Target: a bacterial phosphoesterase, or possibly one domain of it.

Target sequence: MKIVVMSDTHLERVTDRFESLCAAYCEGADLVIHLGDWARHSVLNFLERYPLEAVAGNMDDSGIHERLPVKKVIRVRGHRLGIIHGWGSPVGLRHRLMDEFENVEAILFGHTHQALQLVEHGIFWFNPGSVYLGRGERANSLGILNIEDRITGEIVTL

Starting nanobody (VHH) sequence: DVQLVESGGGLVQPGGSLRLSCAASGDILRLLLAGWYRQAPGKQRELVATIDYFGTTRYADSVKGRFTISRDNAKNTVYLQMNSLRPEDTAVYYCNALASISREVVDDYWGQGTLVTVSS

Modelled complex:
Amino acid sequence: MKIVVMSDTHLERVTDRFESLCAAYCEGADLVIHLGDWARHSVLNFLERYPLEAVAGNMDDSGIHERLPVKKVIRVRGHRLGIIHGWGSPVGLRHRLMDEFENVEAILFGHTHQALQLVEHGIFWFNPGSVYLGRGERANSLGILNIEDRITGEIVTL
Amino acid sequence: DVQLVESGGGLVQPGGSLRLSCAASGDILRLLLAGWYRQAPGKQRELVATIDYFGTTRYADSVKGRFTISRDNAKNTVYLQMNSLRPEDTAVYYCNALASISREVVDDYWGQGTLVTVSS
């Protein structure tokens, strides 16, 4: 099971660069996950062409929040994954996010724009980083998860 | 509660055809990804074919050109047309679906399996 994980696109519109990025990485993925901060409905509408599961982020408007939950639990191949954008200071963030879920093996999150992959307190923590820096001017990173008998991850520098 | 029910298995001669069906019932918002897996006696379960919500398909190399996966989103049903069947296609065939069951929950479901036997 191959999952592409994106977060914090912060795009005002779908650009040719974003279309090309999705064609390169999302084609052939079993699932695409977006962890929030889109910023516009047009980006969400575009990603719905893939097998998408997503949450809303802090900077997303009421229209996106109307369509997307703030957190989600995904069960794949017997593994429970919590997905959530995150909020507040990076300090203590993972502790706060632990309280949002029960019995998850992994928590996928965004918000900090900093790619992260580690195991802490028996949880696999994964942040793909932001897809873009600035206002969509520079590509930055995304994540790839492979889920079989265990969860493995890779951060892809764009 | 969500259930996957397979049908269409049976005994068939080499070179024959079968059509498998997998109907999903229960409170389902959307079938995101569906597929067929198979397990021969003493072997690990292997992927046969997948189809996503938009009709994008993938096949194991061993079945390409012989098997066709399709879906009917209105009926929450997935099909596997198996042509040019060979003895090595003999297995229990399992339906699998990744389904959104609420705004906040996506879950993975398996059918009970249907036996396909290819023998003269």
């Amino acid at each position: 099971m191959k999952i592409v994980v994106m977060s914090d696109t912060h795009l005002e519109r779908v650009t040719d660069r974003f279309e090309s990025l999705c064609a390169a990485y999302c084609e052939g993925a079993d699932l695409v996950i977006h962890l929030g901060d889109w910023a516009r409905h047009s980006v969400l509408n575009f990603l719905e062409r893939y097998p998408l599961e997503a949450v809303a982020g802090n900077m997303d408007d009421s229209g996106i929040h109307e369509r997307l939950p703030v957190k989600k639990v995904i069960r794949v191949r017997g593994h429970r994954l919590g997905i959530i954008h995150g909020w507040g200071s990076p300090v203590g963030l993972r502790h706060r996010l632990m309280d949002e879920f029960e019995n998850v093996e992994a928590i996928l999150f965004g918000h900090t724009h900093q790619a992260l992959q580690l195991v802490e307190h028996g949880i696999f923590w994964f942040n793909p980083g932001s897809v873009y820096l600035g206002r969509g001017e520079r590509a930055n990173s995304l994540g790839i998860l492979n889920i079989e008998d265990r969860i493995t991850g890779e951060i892809v520098t764009l | 509660d969500v259930q996957l029910v397979e049908s269409g298995g049976g005994l068939v001669q080499p070179g024959g055809s079968l059509r498998l069906s997998c109907a999903a019932s229960g409170d389902i918002l959307r079938l995101l990804l569906a597929g067929w897996y198979r397990q021969a006696p003493g072997k690990q379960r292997e992927l046969v074919a997948t189809i996503d919500y938009f009709g994008t398909t993938r096949y194991a190399d061993s079945v390409k050109g012989r098997f066709t996966i399709s879906r009917d989103n209105a009926k929450n049903t997935v099909y596997l047309q198996m042509n040019s069947l060979r003895p090595e296609d003999t297995a229990v065939y399992y339906c699998n679906a990744l389904a959104s069951i609420s705004r906040e929950v996506v879950d993975d479901y398996w059918g009970q399996g249907t036996l396909v036997t290819v023998s003269s």

All structures and binding effects here are computed rather than measured, and they may be mistaken.

## Round 1: L33K

The starting design is the first reference, the design against which a substitution is judged. L33K puts a charge in place of a leucine in the binder's CDR1 (numbering is sequential along each chain). The reference has no reliable docked position, so the leucine's partners are unknown.

With L33K, the binder likely ranks below the reference. The variant also lacks a dependable pose, leaving no contacts to explain the decline, and L33 stays.

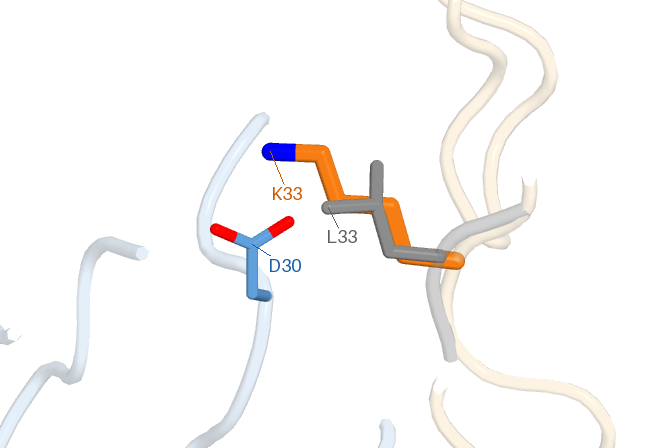
L33K near target D30, with the old binder laid onto the new pose, the old side chain gray, the new one orange and target residues blue. Each close-up shows one of several predicted models, with close polar atoms joined by dashes; some don't hold up in repeat predictions, and the text doesn't count them.

## Round 2: D107T

D107T replaces an aspartate in the binder's CDR3, whose contacts are likewise unknown, with a neutral, branched residue.

If D107T is engineered into this binder, the target is expected to find it a looser partner. The placement remains uncertain, as does the cause, and the substitution is dropped.

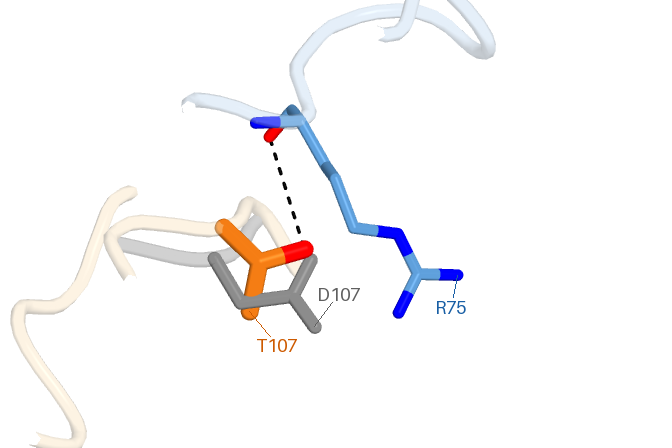
D107T beside target R75.

## Round 3: D107S

D107S exchanges the same aspartate, still without known partners, for the smaller serine.

In silico, the variant's affinity declines relative to the reference. No credible pose emerges. Neither small hydroxyl residue helps in this background, and D107 remains.

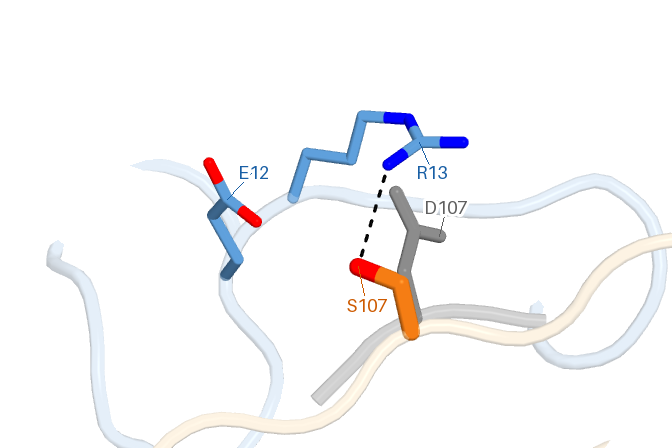
D107S near target E12 and R13, with the old binder laid onto the new pose.

## Round 4: D108T

D108T removes the charge from the next CDR3 aspartate, which also has no assignable contacts.

Against the reference, D108T is predicted to be weaker. The complex is again too uncertain to interpret, and the starting design remains the reference.

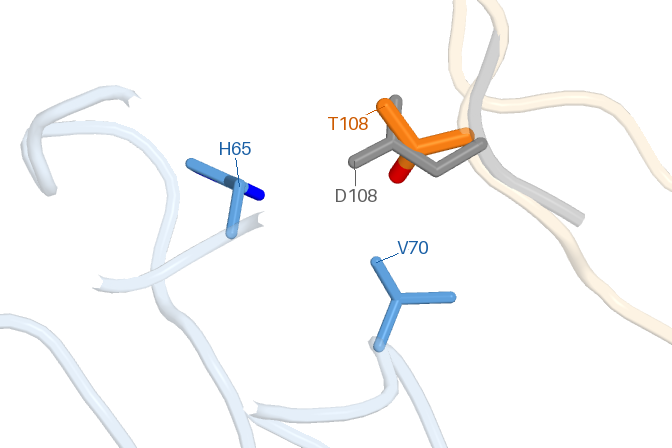
D108T near target H65 and V70, with the old binder laid onto the new pose.

## Round 5: D108E

D108E keeps the negative charge of that unplaced aspartate and lengthens the side chain by one methylene.

With the reference as the baseline, D108E raises predicted affinity, and a well-defined complex appears. The binder's E108 forms a salt bridge with target R77 and hydrogen-bonds to its backbone. It also rests against target V76 and pairs main chain to main chain with R75.

Glutamate probably supplies both the charge that threonine lacks and the reach that aspartate lacks, anchoring CDR3 at the end of a target strand. The D108E design becomes the reference.

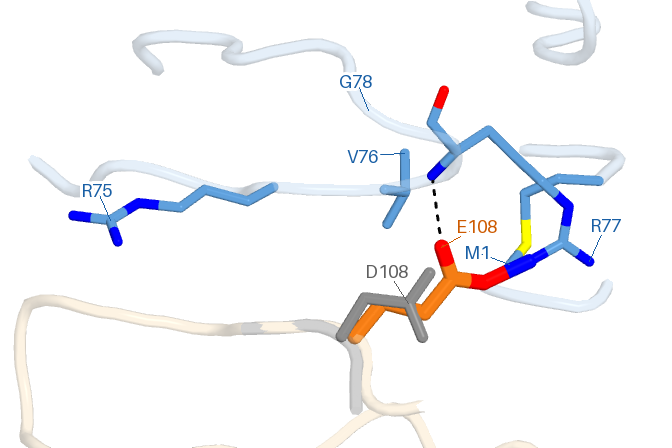
D108E among target M1, R75, V76, R77 and G78.

## Round 6: E108F

E108F puts an aromatic ring in place of the glutamate that engages target R75, V76 and R77.

With E108F, the binder likely ranks far below the reference, and its position is no longer well defined. Phenylalanine offers a greasy surface but cannot reproduce the carboxylate's salt bridge or hydrogen bonding. This supports the inference that the site needs an acid of suitable length, and E108 is kept.

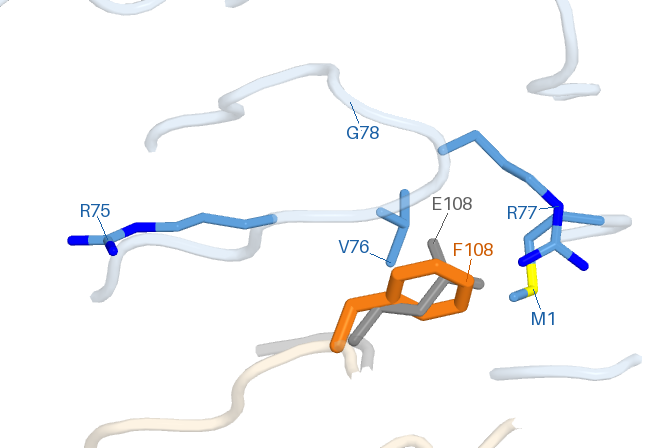
E108F near target R75, V76 and R77, with the variant laid onto the earlier design's pose.

## Round 7: R58W

R58W alters the binder's CDR2. The arginine forms a salt bridge with target D30, lies against G28 and hydrogen-bonds to that glycine's backbone.

Given R58W, the target is expected to find the binder a much looser partner. The variant cannot be placed reliably. Tryptophan is rigid and uncharged, so it probably cannot serve both an acid and an exposed backbone as a flexible arginine does. R58 stays.

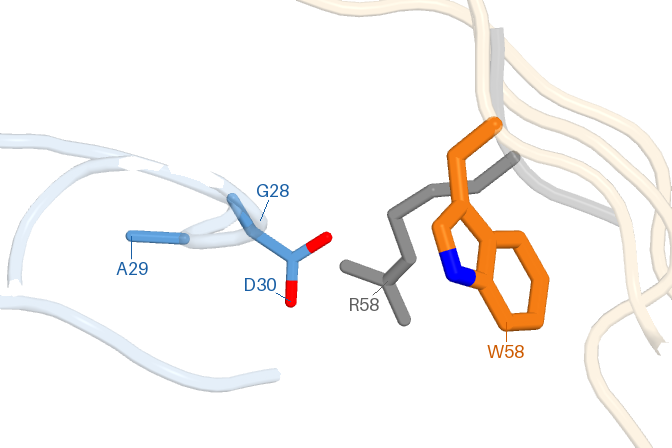
R58W at the target loop of G28, A29 and D30.

## Round 8: L32F

L32F enlarges a CDR1 leucine of the binder that nestles against target L31 and E53.

In silico, affinity falls steeply relative to the reference, and the defined pose disappears. Both residues are hydrophobic, which points to shape as the likely problem: a broad, stiff ring may not fit where leucine does. The substitution is discarded.

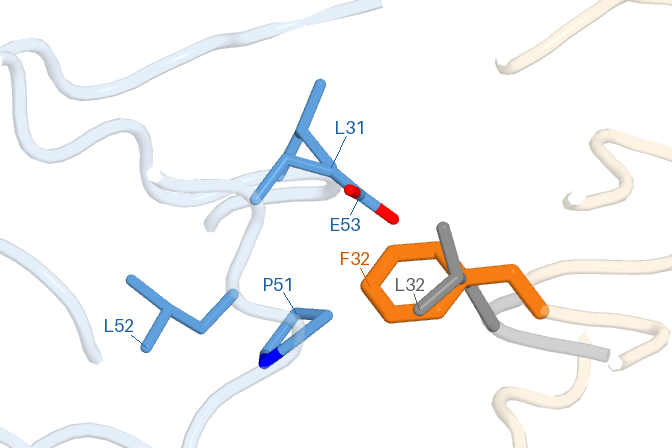
L32F beside target L31, P51, L52 and E53.

## Round 9: L32R

L32R replaces the same leucine, in contact with target L31 and E53, with a long cationic side chain.

Against the reference, L32R is computed to be weaker, though less severely than L32F. The binder's R32 makes a salt bridge with target E53 and a hydrogen bond to the L52 backbone. Elsewhere, binder R103 gains a hydrogen bond to the backbone of target R67, while binder V106 loses its packing on E53.

The new polar bonds apparently do not repay the lost packing. Arginine's flexibility may make it easier to accommodate than phenylalanine, but leucine seems to fit best and is retained.

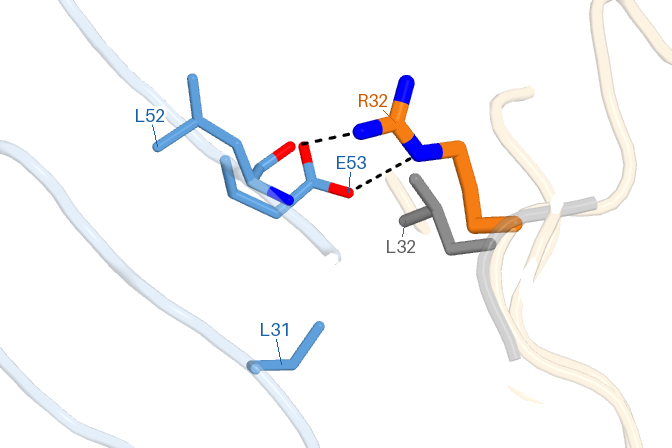
L32R beside target L31, L52 and E53.

## Round 10: L98Y

L98Y introduces a phenol ring near the base of the binder's CDR3, where leucine leans on target L31.

With the reference as the baseline, L98Y sharply lowers predicted affinity. No trustworthy pose remains. The ring could be too bulky for this leucine-to-leucine contact, or its hydroxyl could lack a partner. L98 stays.

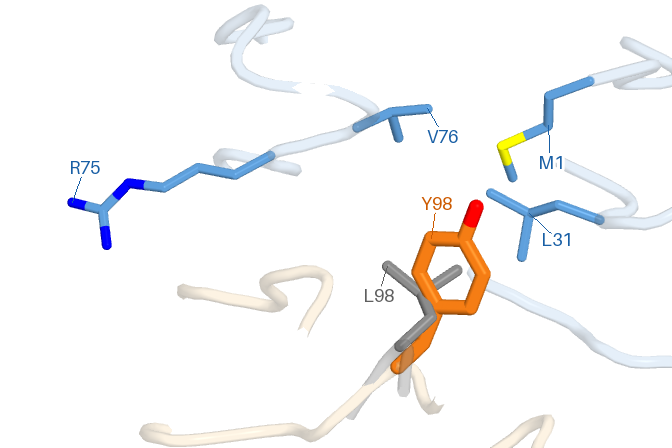
L98Y near target M1, L31, R75 and V76.

## Round 11: L98F

L98F replaces the same leucine, next to target L31, with a ring that has no hydroxyl.

With L98F, the binder likely ranks far below the reference, again without a settled pose. Since both aromatics fare badly, ring size or shape is a more plausible cause than tyrosine's polarity. The reference still carries only D108E.

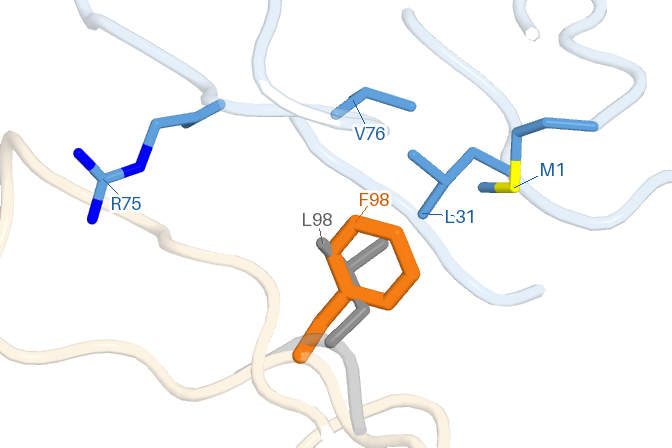
L98F near target M1, L31, R75 and V76.

## Round 12: V106T

V106T exchanges a methyl group for a hydroxyl in the binder's CDR3. The valine packs against target E53 and I74, and its main chain hydrogen-bonds with those of V73 and R75, like a neighboring strand in a sheet.

If V106T is engineered into this binder, the target is expected to find it a much tighter partner. T106 preserves the packing and backbone pairing while adding hydrogen bonds to target E53 and K72.

Threonine has nearly valine's shape and the same preference for strands. It probably satisfies the nearby charged groups without disturbing the fit. The D108E/V106T design becomes the reference.

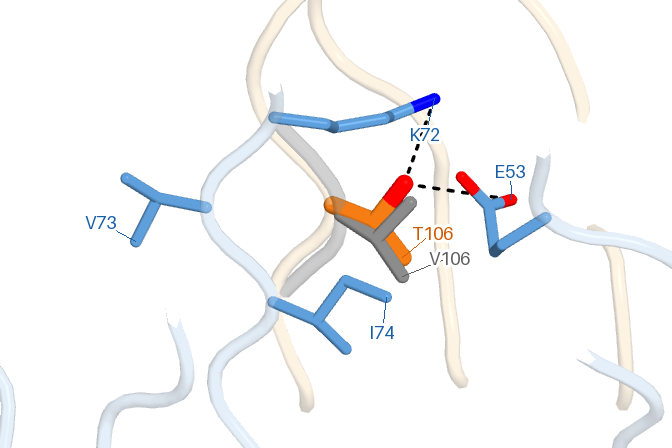
V106T among target E53, K72, V73 and I74.

## Round 13: D107Y

D107Y returns to the binder's aspartate 107, which in the present complex lies along target R75 and forms a salt bridge with it.

In silico, the variant's affinity is on par with the reference. Y107 gives up the salt bridge, still packs against R75 and hydrogen-bonds to target R80. These contacts may compensate for the lost charge in a way that the shorter serine and threonine could not, although those were tried in a different background. D107 is kept.

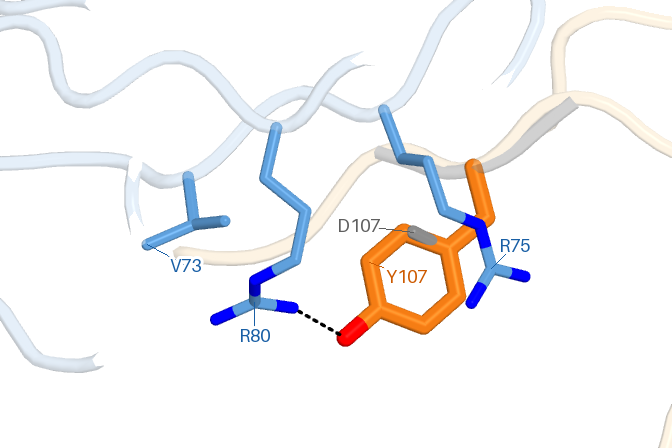
D107Y near target V73, R75 and R80.

## Round 14: S100R

S100R lengthens a CDR3 serine of the binder that only grazes target E53 and K72.

Against the reference, S100R is predicted to be stronger. R100 forms a salt bridge with target E53 and a hydrogen bond to the L52 backbone, although it sits near the like charge of K72. Binder R103 also gains a hydrogen bond to the backbone of target R67, and binder F54 loses contact with target E48.

Arginine reached the same partners from position 32, but there it displaced a well-packed leucine. Here the serine offers little to lose, which probably explains the net gain. The D108E/V106T/S100R design becomes the reference.

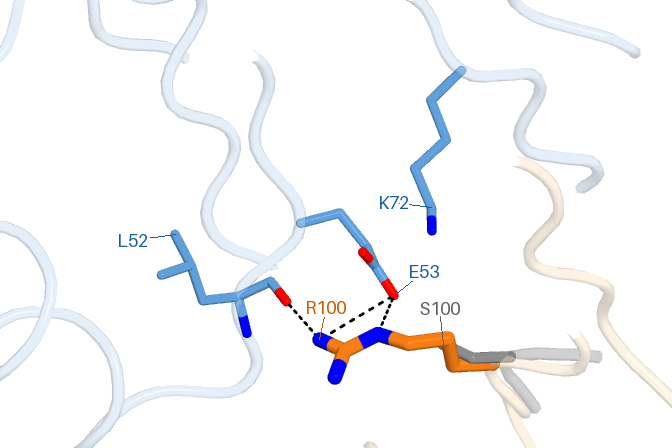
S100R beside target L52, E53 and K72.

## Round 15: V105E

V105E puts an acid in place of a CDR3 valine of the binder that makes only glancing contact with target K72 and V73.

With the reference as the baseline, V105E leaves predicted affinity about level. E105 is just as peripheral and forms no salt bridge with K72. A nearby opposite charge seems to add little unless the side chains actually meet, and V105 stays.

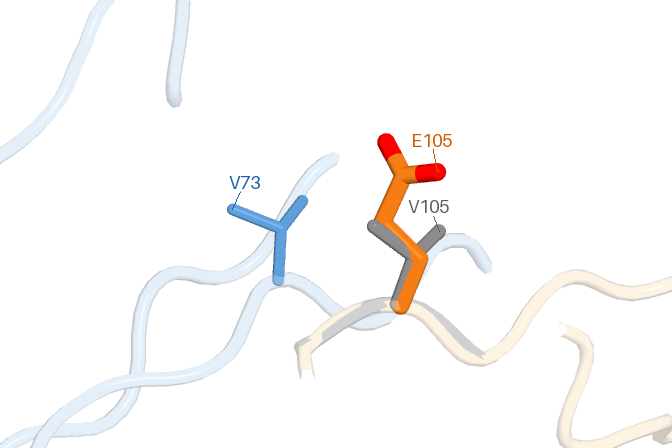
V105E beside target V73.

## What the target favors

The best design overall carries S100R/V106T/D108E. It has a confidently modelled interface and is predicted to bind far better than the starting nanobody.

Final sequence: DVQLVESGGGLVQPGGSLRLSCAASGDILRLLLAGWYRQAPGKQRELVATIDYFGTTRYADSVKGRFTISRDNAKNTVYLQMNSLRPEDTAVYYCNALARISREVTDEYWGQGTLVTVSS

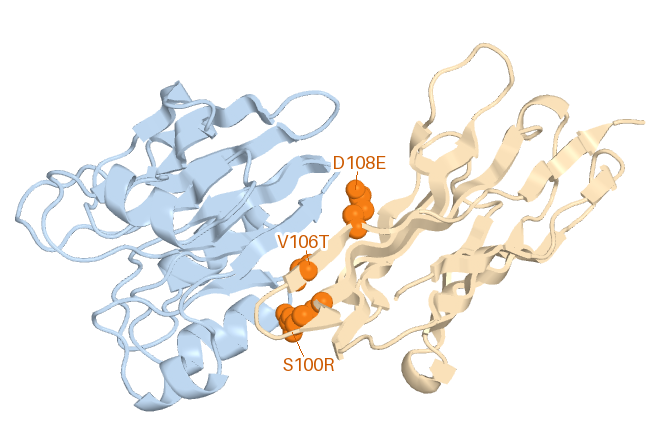
The whole final complex, with the target pale blue, the binder pale orange and the side chains changed from the start as orange spheres.

The predictions favor a CDR3 that runs along the target strand from K72 to V76, with binder E104, T106 and E108 pairing through their backbones. Position 108 does best with glutamate, which reaches target R77, an arginine also held by the binder's framework Y37. Position 106 favors threonine, whose hydrogen bond to target E53 persists in the final model while that to K72 does not.

Arginines are favored where they can meet both a target acid and exposed backbone: binder R58 at D30 and G28, and binder R100 at E53 and L52. The compact leucines at binder positions 32 and 98, which finally rest on target E53 and L31 respectively, are best preserved. Position 105 tolerates glutamate and position 107 tolerates tyrosine, without predicted gain.

The predictions argue against aromatic rings at 32, 58, 98 and 108, and against trading the packing of L32 for a salt bridge. Lysine at 33, serine or threonine at 107 and threonine at 108 are also disfavored, though only the poorly placed starting design supplies that evidence.